The starting design was a 76-residue minibinder directed at a bacterial GatB/YqeY domain-containing protein. All structures here were computed, and every change in binding is a model's prediction rather than an observation.

Target sequence: MSLTQRIEQEYLAAYKAKQEIVLLTLRAVKTACKLKQVDLKRPLEDADVLAVLQKEAKQRQESIELFTAANRADLADKEAAELAVLKTFLPEAMSEEALRAVVDETIARLGVASVQDMSKVMQAIMAEHKGKVDGKALSALVKARLQP

Starting binder sequence: SRRRDPDDDEDEEEREVRKQRIARLLQKLIEILQAAGFDPKAVRRAEEDFKQAAGGDDTWSTLRRIVRRLIEERRD

In silico complex, binder last:
Amino acid sequence: MSLTQRIEQEYLAAYKAKQEIVLLTLRAVKTACKLKQVDLKRPLEDADVLAVLQKEAKQRQESIELFTAANRADLADKEAAELAVLKTFLPEAMSEEALRAVVDETIARLGVASVQDMSKVMQAIMAEHKGKVDGKALSALVKARLQP
Amino acid sequence: SRRRDPDDDEDEEEREVRKQRIARLLQKLIEILQAAGFDPKAVRRAEEDFKQAAGGDDTWSTLRRIVRRLIEERRD
């Protein structure tokens, strides 16, 4: 089942169950997908839908920061609920142990030995593990391995 | 007489979807500024700034920029 089909199925189920947070969240995703489809002039593939989901999730994360800075935890919690819905469609983040293994393997495969090659390692890992990697956590691990 | 081109129908649909996205993000802008305690005049000015700047693929960045500018100005 494609991501497009799963989103439509879960939207219809949420509509019948009157799950307002799910409806609001998936409506925004469907809108963004429609705009991306018009721009690309082809049906969306799962990778295109995944990119939309990642962008929508980032916007909720930024909204949480803005509402938290305004001392409105109630509004930040609403954004967090929408973020939780988006995360159910995203690949799960790698564990720290799995991420360390990927970092070690990538450093060995690329043959790098210094922090000057850090971005090369990060770009390779980010490309291979789209959506599964926290960039901040990755940066810390790569730096630790290349700069004792 | 000229019948509507299928491309004209798709362009009209795209404009409606963009308008809905802009309206949604405008409502979010208003909600954030009201939560931060900005008065109605400042909110209306921010709405107008957003409407003038919004229309590209990066409408969220426009919202974020306006909010951060106003918060920084108030602290100064």

The binder laid its first helix across a largely helical face of the target. At one end, binder E13, E14, V17 and R18 met target T31, K34, L35 and V38. Midway, binder R21 and K28 formed salt bridges with target E56 and E79, while binder R24 lay near the like-charged target R60. At the other end, binder I32 and A35 reached target L66, F67 and R72. The binder's third helix added W60, R64 and V67, set against target Q59, E62 and L66. A script chose the replacements, making each design from the running best, initially this starting sequence.

## Design 1: A35G+R64L

Binder A35 rested on target F67 and R72, and binder R64 formed a salt bridge with target E62. With the running best as the baseline, A35G+R64L lowered predicted affinity. The complex could not be modelled with confidence. Glycine removes a methyl group and tends to loosen helices, while leucine cannot pair with an acid, so either replacement may have been responsible.

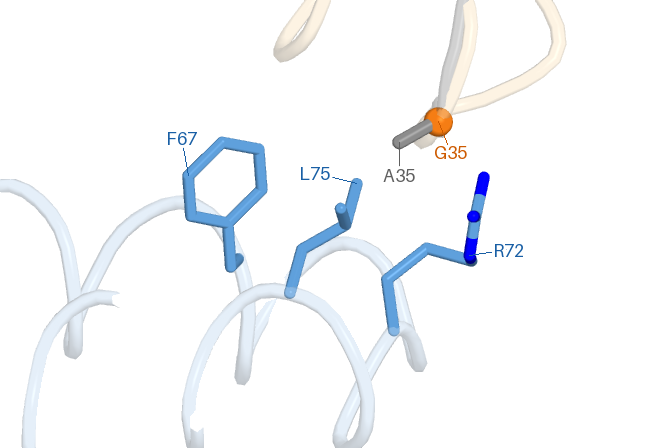
A35G is shown near target F67, R72 and L75, with the old side chain gray, the new one orange and target residues blue. Here and below, any dashes link polar atoms that lie close in one sampled model; the text follows the consensus of the predictions, so the two can differ.

## Design 2: R21Q

Binder R21, in the first helix, paired with target E56. With R21Q in place, the binder was predicted to outbind the running best, and the replacement was carried forward. Glutamine gave up the salt bridge and lay against target L35, and binder R24 no longer approached target R60. A neutral side chain may have eased the crowding of positive charge here.

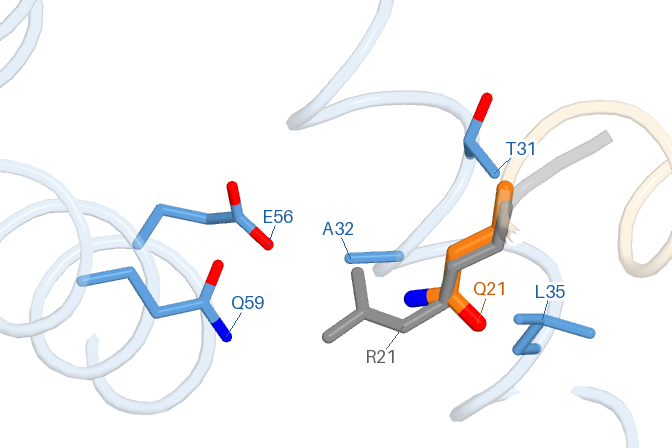
R21Q is shown with target T31, A32, L35, E56 and Q59.

## Design 3: R24F

Binder R24 now touched target A28 and lay near the positively charged target R27. Introduced into the binder, R24F severely compromised predicted affinity. No reliable binding arrangement emerged. Although phenylalanine removed a possible repulsion, its rigid, nonpolar ring was probably a poor substitute for a flexible side chain in these charged surroundings.

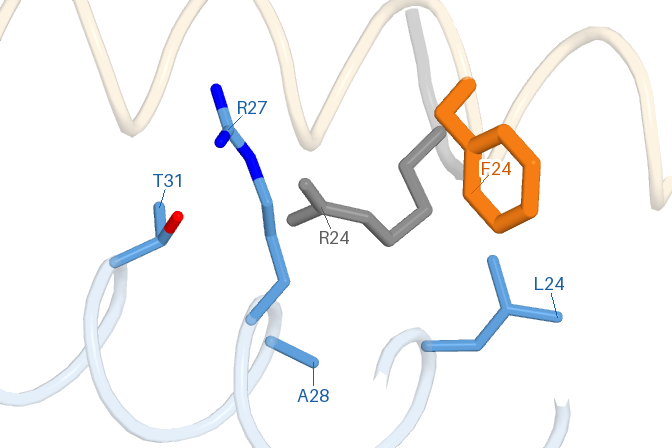
R24F, laid onto the earlier design's pose, is shown with target L24, R27, A28 and T31.

## Design 4: R24H+R64E

This design replaced both binder R24, beside target R27 and A28, and binder R64, the partner of target E62. The binder with R24H+R64E was predicted to fall far short of the running best. Histidine found no lasting contact, and the new glutamate faced target E62 with the same charge. Lost packing and an attraction turned into repulsion could both have contributed.

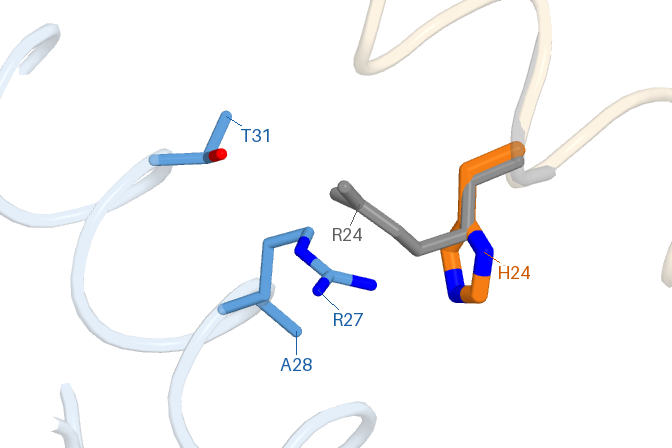
R24H is shown with target R27, A28 and T31.

## Design 5: A35I

The methyl group of binder A35 sat against target F67 and R72. For A35I, predicted binding was much lower, and the binder could not be placed reliably. Isoleucine branches close to the backbone and may have been too bulky where the helix approached the target so closely.

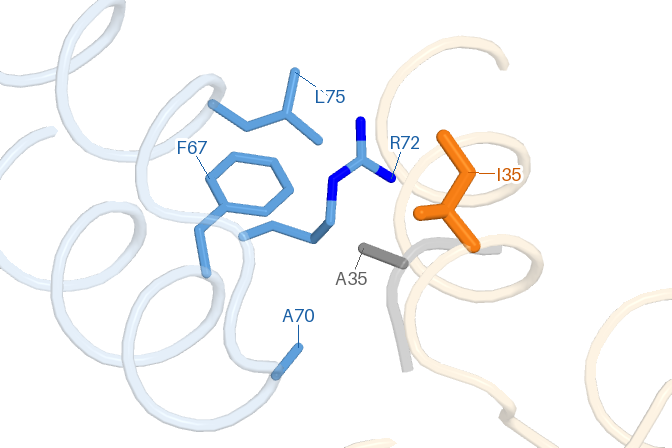
A35I, laid onto the earlier design's pose, is shown with target F67, A70, R72 and L75.

## Design 6: V17L

Binder V17 occupied a patch formed by target T31, K34 and L35. With V17L, predicted binding moved upward, and this design became the running best. Leucine kept the same partners, probably filling the patch better with its longer reach, and it also suits a helix better than valine does.

Elsewhere, binder R24 gained a salt bridge with target E56 while again nearing target R60. Binder K28 settled against target E79, and binder E13 stopped packing against target K34.

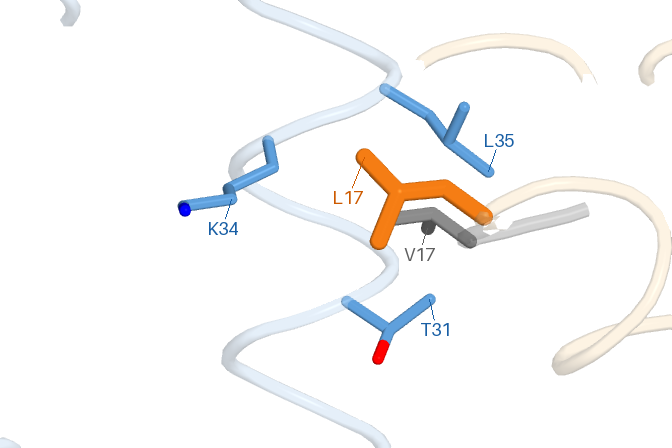
V17L is shown with target T31, K34 and L35.

## Design 7: W60Y

Binder W60, in the third helix, lay across target Q59 and E62 and hydrogen-bonded to the latter. Relative to the running best, W60Y sharply lowered predicted affinity. Tyrosine retained both the packing and the hydrogen bond, while binder K28 shifted from packing on target E79 toward target R60. The contacts did not readily explain so large a loss, although tryptophan's broader ring may have covered the surface better.

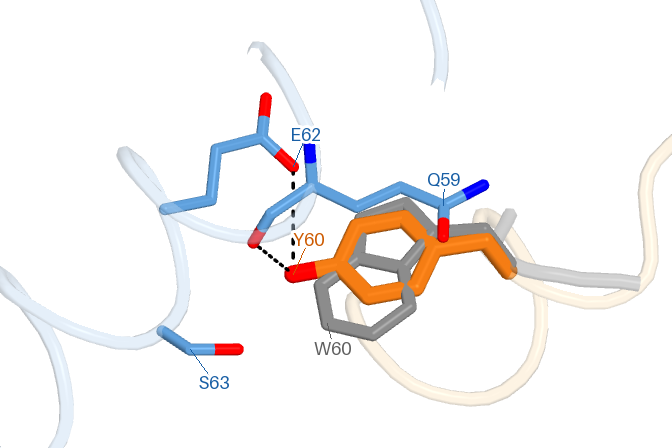
W60Y is shown with target Q59, E62 and S63.

## Design 8: L17P+R24H

Binder L17 contacted target T31, K34 and L35, while binder R24 touched target A28 and paired with target E56. With L17P+R24H in place, the binder appeared in the prediction to underperform the running best. Proline lost target T31, and histidine only grazed target A28 and R60. Binder E14 also left target V38, and binder R18 lost a salt bridge with target D39. Proline may have distorted the helix, but its effect could not be separated from the loss of arginine.

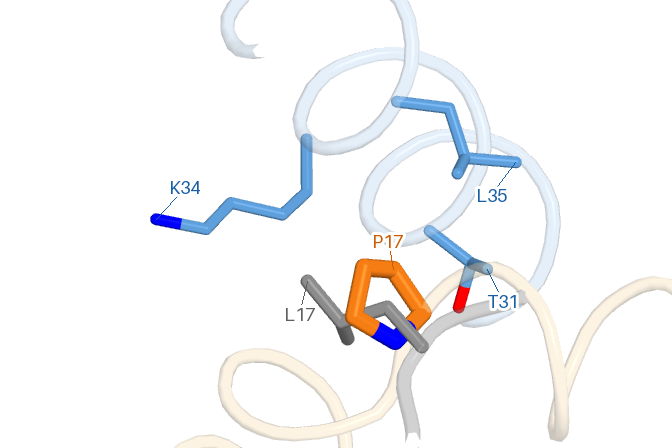
L17P is shown with target T31, K34 and L35.

## Design 9: A35F

In the running best, binder A35 packed against target F67. Introducing A35F greatly compromised the computed affinity. The new ring made no persistent contact, even with the aromatic target F67, while binder W60 picked up target S63 and L66. As with isoleucine, there was probably too little room for the added bulk.

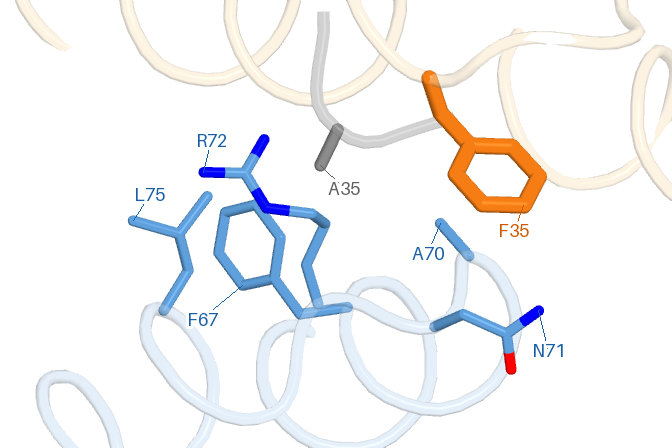
A35F is shown with target F67, A70, N71, R72 and L75.

## Design 10: R18Q+I32L

Binder R18 lay along target L35 and paired with target D39, while binder I32 sat on target L66 and F67. The binder with R18Q+I32L was predicted to underperform the running best by a wide margin. Glutamine lost the salt bridge and scarcely reached target L35, whereas leucine kept isoleucine's partners. The arginine was the more visible loss, but a poorer fit of leucine could not be excluded.

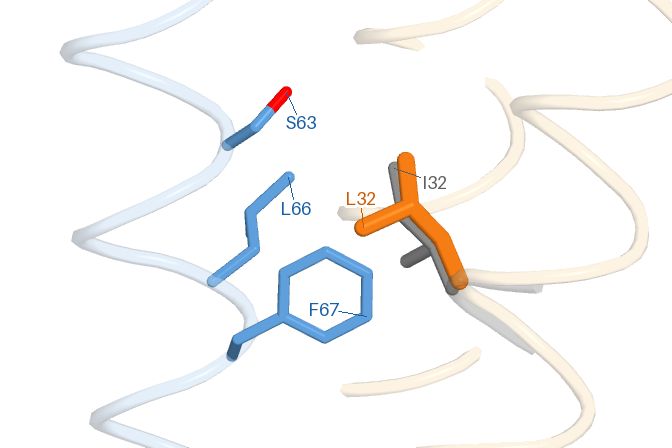
I32L is shown with target S63, L66 and F67.

## Design 11: W60H

Binder W60 supplied packing against target Q59 and E62 and a hydrogen bond to that glutamate. For W60H, modelled binding was far lower. Histidine kept target Q59 but lost E62 altogether. Together with the tyrosine result, this suggested that a smaller aromatic ring was insufficient, whether or not the hydrogen bond survived.

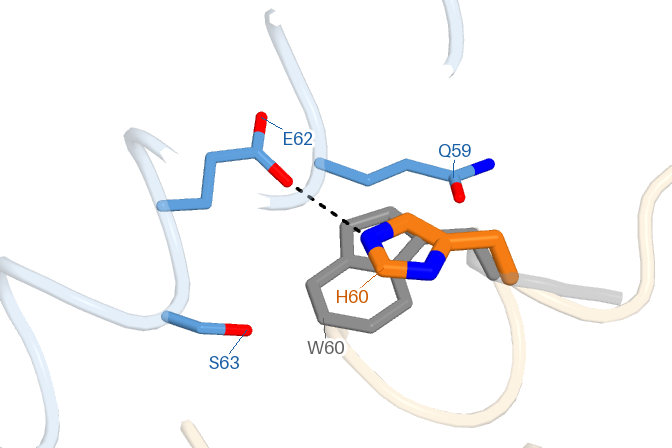
W60H is shown with target Q59, E62 and S63.

## Design 12: A35H

Histidine was next placed at binder A35, the small residue facing target F67. With A35H, predicted binding went steeply downward. The residue now packed against target L75 and made a backbone hydrogen bond with target R72, but no longer touched target F67. These new contacts apparently did not compensate for the close fit that alanine allowed.

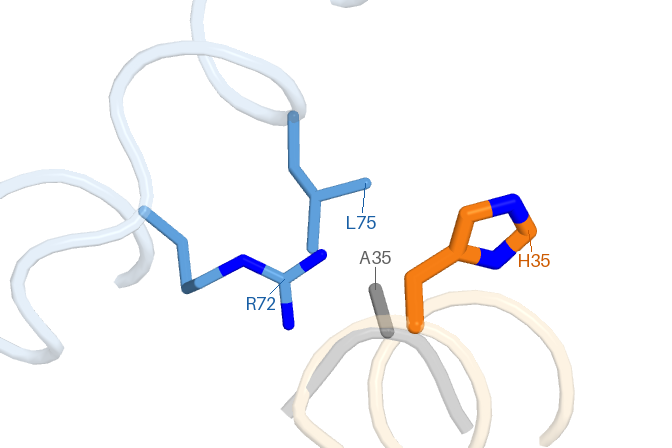
A35H is shown with target R72 and L75, with the old binder laid onto the new pose.

## Design 13: A36T

Binder A36, near the end of the first helix, only brushed target A70. Against the running best, A36T greatly lowered predicted affinity, and the model gave no dependable pose. So slight an original contact explained little. Threonine's branching next to the backbone may have disfavored the helix or crowded the target.

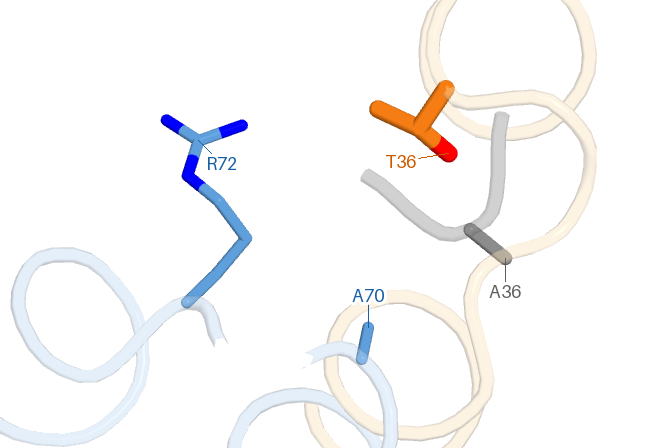
A36T, laid onto the earlier design's pose, is shown with target A70 and R72.

## Design 14: Q21M+W60L

Binder Q21 rested on target L35, and binder W60 on target Q59 and E62. With Q21M+W60L in place, the binder was expected to bind far more weakly than the running best. Its position on the target was left uncertain. Leucine lacks tryptophan's broad ring and hydrogen-bond donor, so the result fitted the earlier replacements there, but methionine's part remained unknown.

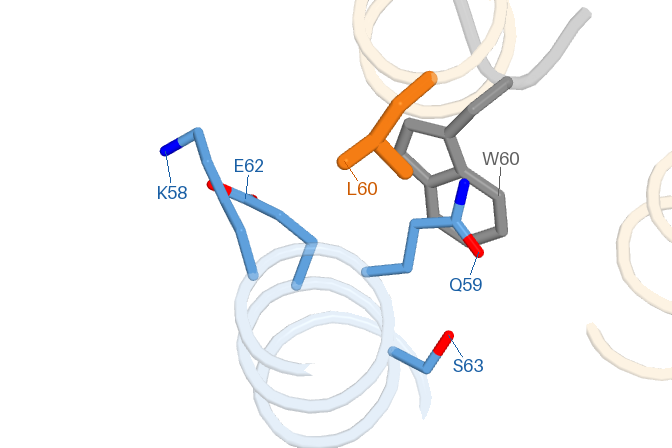
W60L is shown with target K58, Q59, E62 and S63.

## Design 15: R24K

Binder R24 touched target A28 and formed a salt bridge with target E56, close to target R60. Introduced into the binder, R24K gave a much poorer predicted affinity. Lysine kept the charge but lost the salt bridge and made only glancing contact with target A28. The position thus seemed to depend on arginine's reach and broad guanidinium group as well as its charge.

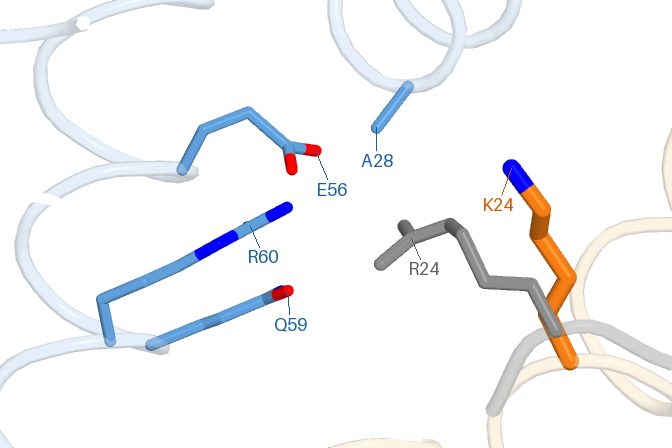
R24K is shown with target A28, E56, Q59 and R60.

## Design 16: I32Q

Binder I32 covered the hydrophobic target residues L66 and F67. The binder with I32Q was predicted to fall well below the running best, and no trustworthy complex was obtained. Placing a polar amide against this patch probably cost hydration without offering a hydrogen bond in return.

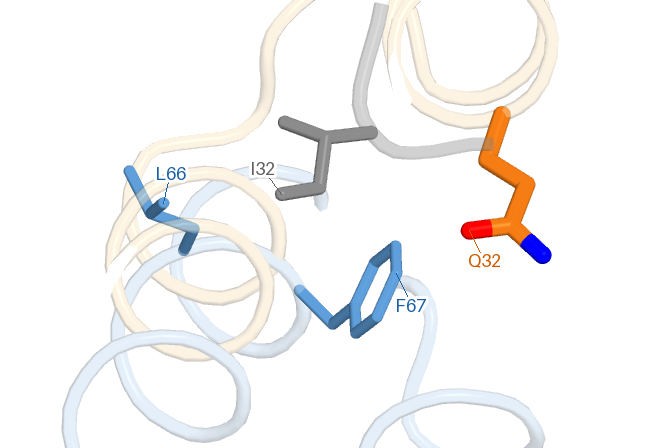
I32Q, laid onto the earlier design's pose, is shown with target L66 and F67.

## Design 17: L17V+D57F

Binder L17 sat on target T31, K34 and L35. Binder D57, in a loop, made a backbone hydrogen bond with target K55 and lay near the like-charged target D39. For L17V+D57F, computed binding was much lower. The restored valine missed target T31, and phenylalanine found no stable partner. Valine had already been predicted to be inferior to leucine, but losing the loop contact may have added to the decline.

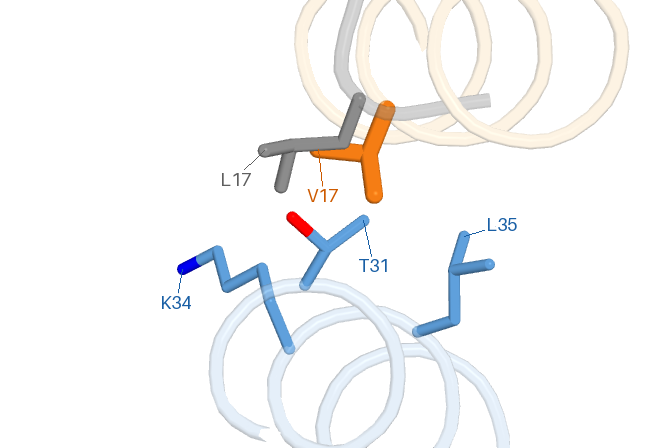
L17V is shown with target T31, K34 and L35.

## Design 18: E31L+A36H

Binder E31 lay near the similarly negative target E79, and binder A36 just reached target A70. With E31L+A36H, predicted binding moved upward, and both replacements were carried forward. Leucine removed the repulsion and packed against target F67. Histidine lay against target A69 and A70 and hydrogen-bonded to the backbone of target L66. Unlike threonine, it does not branch beside the backbone, which may have let it extend along this surface. Neither replacement was tested alone, so the credit belonged to the pair.

Binder K28 stopped packing against target E79 and approached target R60. Because this also happened in several unsuccessful designs, it was unlikely to account for their results by itself.

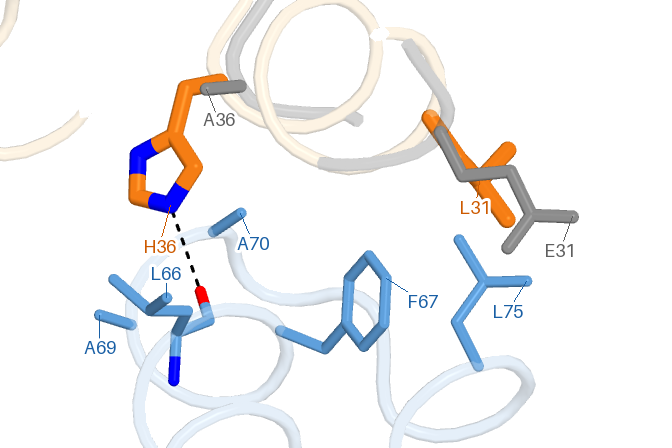
A36H and E31L are shown with target L66, F67, A69, A70 and L75.

## Design 19: R3N+R68N

Neither binder R3, in the opening loop, nor binder R68, in the third helix, had a consistent contact with the target. R3N+R68N kept predicted affinity at about the baseline, and the running best was retained. The asparagines likewise stayed off the target, although binder R64 gained contact with target L66. Both positions probably contributed little to the interface.

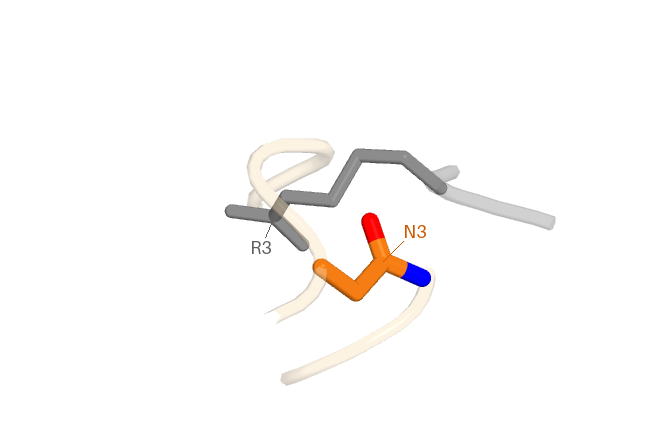
R3N is shown with the old binder laid onto the new pose and no target residue close enough to be drawn.

## The resulting binder and what the target favors

The overall best was design 18, which carried V17L+R21Q+E31L+A36H. Its interface was modelled with confidence, and it was predicted to bind far better than the starting design.

Final binder sequence: SRRRDPDDDEDEEERELRKQQIARLLQKLILILQAHGFDPKAVRRAEEDFKQAAGGDDTWSTLRRIVRRLIEERRD

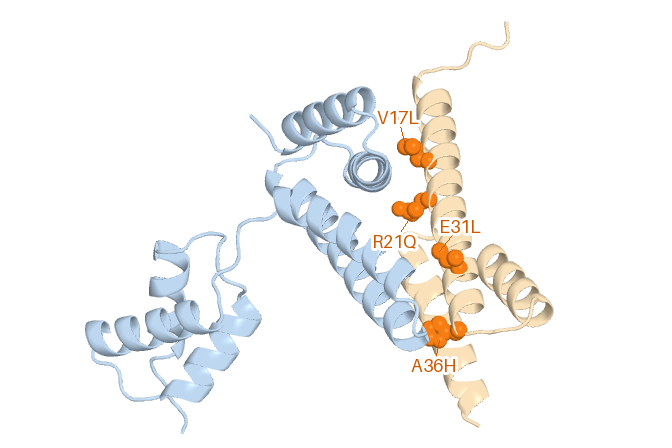
The final complex is shown with the target pale blue, the binder pale orange and the side chains that differ from the start as orange spheres.

The predictions favored hydrophobic packing at both ends of the first helix's binding face. Leucine suited binder position 17, against target T31, K34 and L35, and isoleucine suited binder position 32, against target L66 and F67. Leucine at binder position 31 and histidine at 36, favored as a pair, extended the latter patch. Between them, binder position 35 did best as alanine, with every larger residue tried there predicted to be much worse.

Among the polar contacts, the predictions favored arginine at binder position 24, reaching target A28 and E56, and glutamine over arginine at 21. Tryptophan at binder position 60 outperformed the smaller rings against target Q59 and E62. Binder R18 and R64, paired with target D39 and E62, also seemed worth keeping, although they were only replaced alongside other residues.

The predictions argued against bulk at binder position 35, threonine at 36, a polar side chain at 32 and, less conclusively, proline at 17 or an acid facing target E62. They also discouraged apparently conservative replacements at binder positions 24 and 60, where the shape of the side chain seemed to matter as much as its chemical class.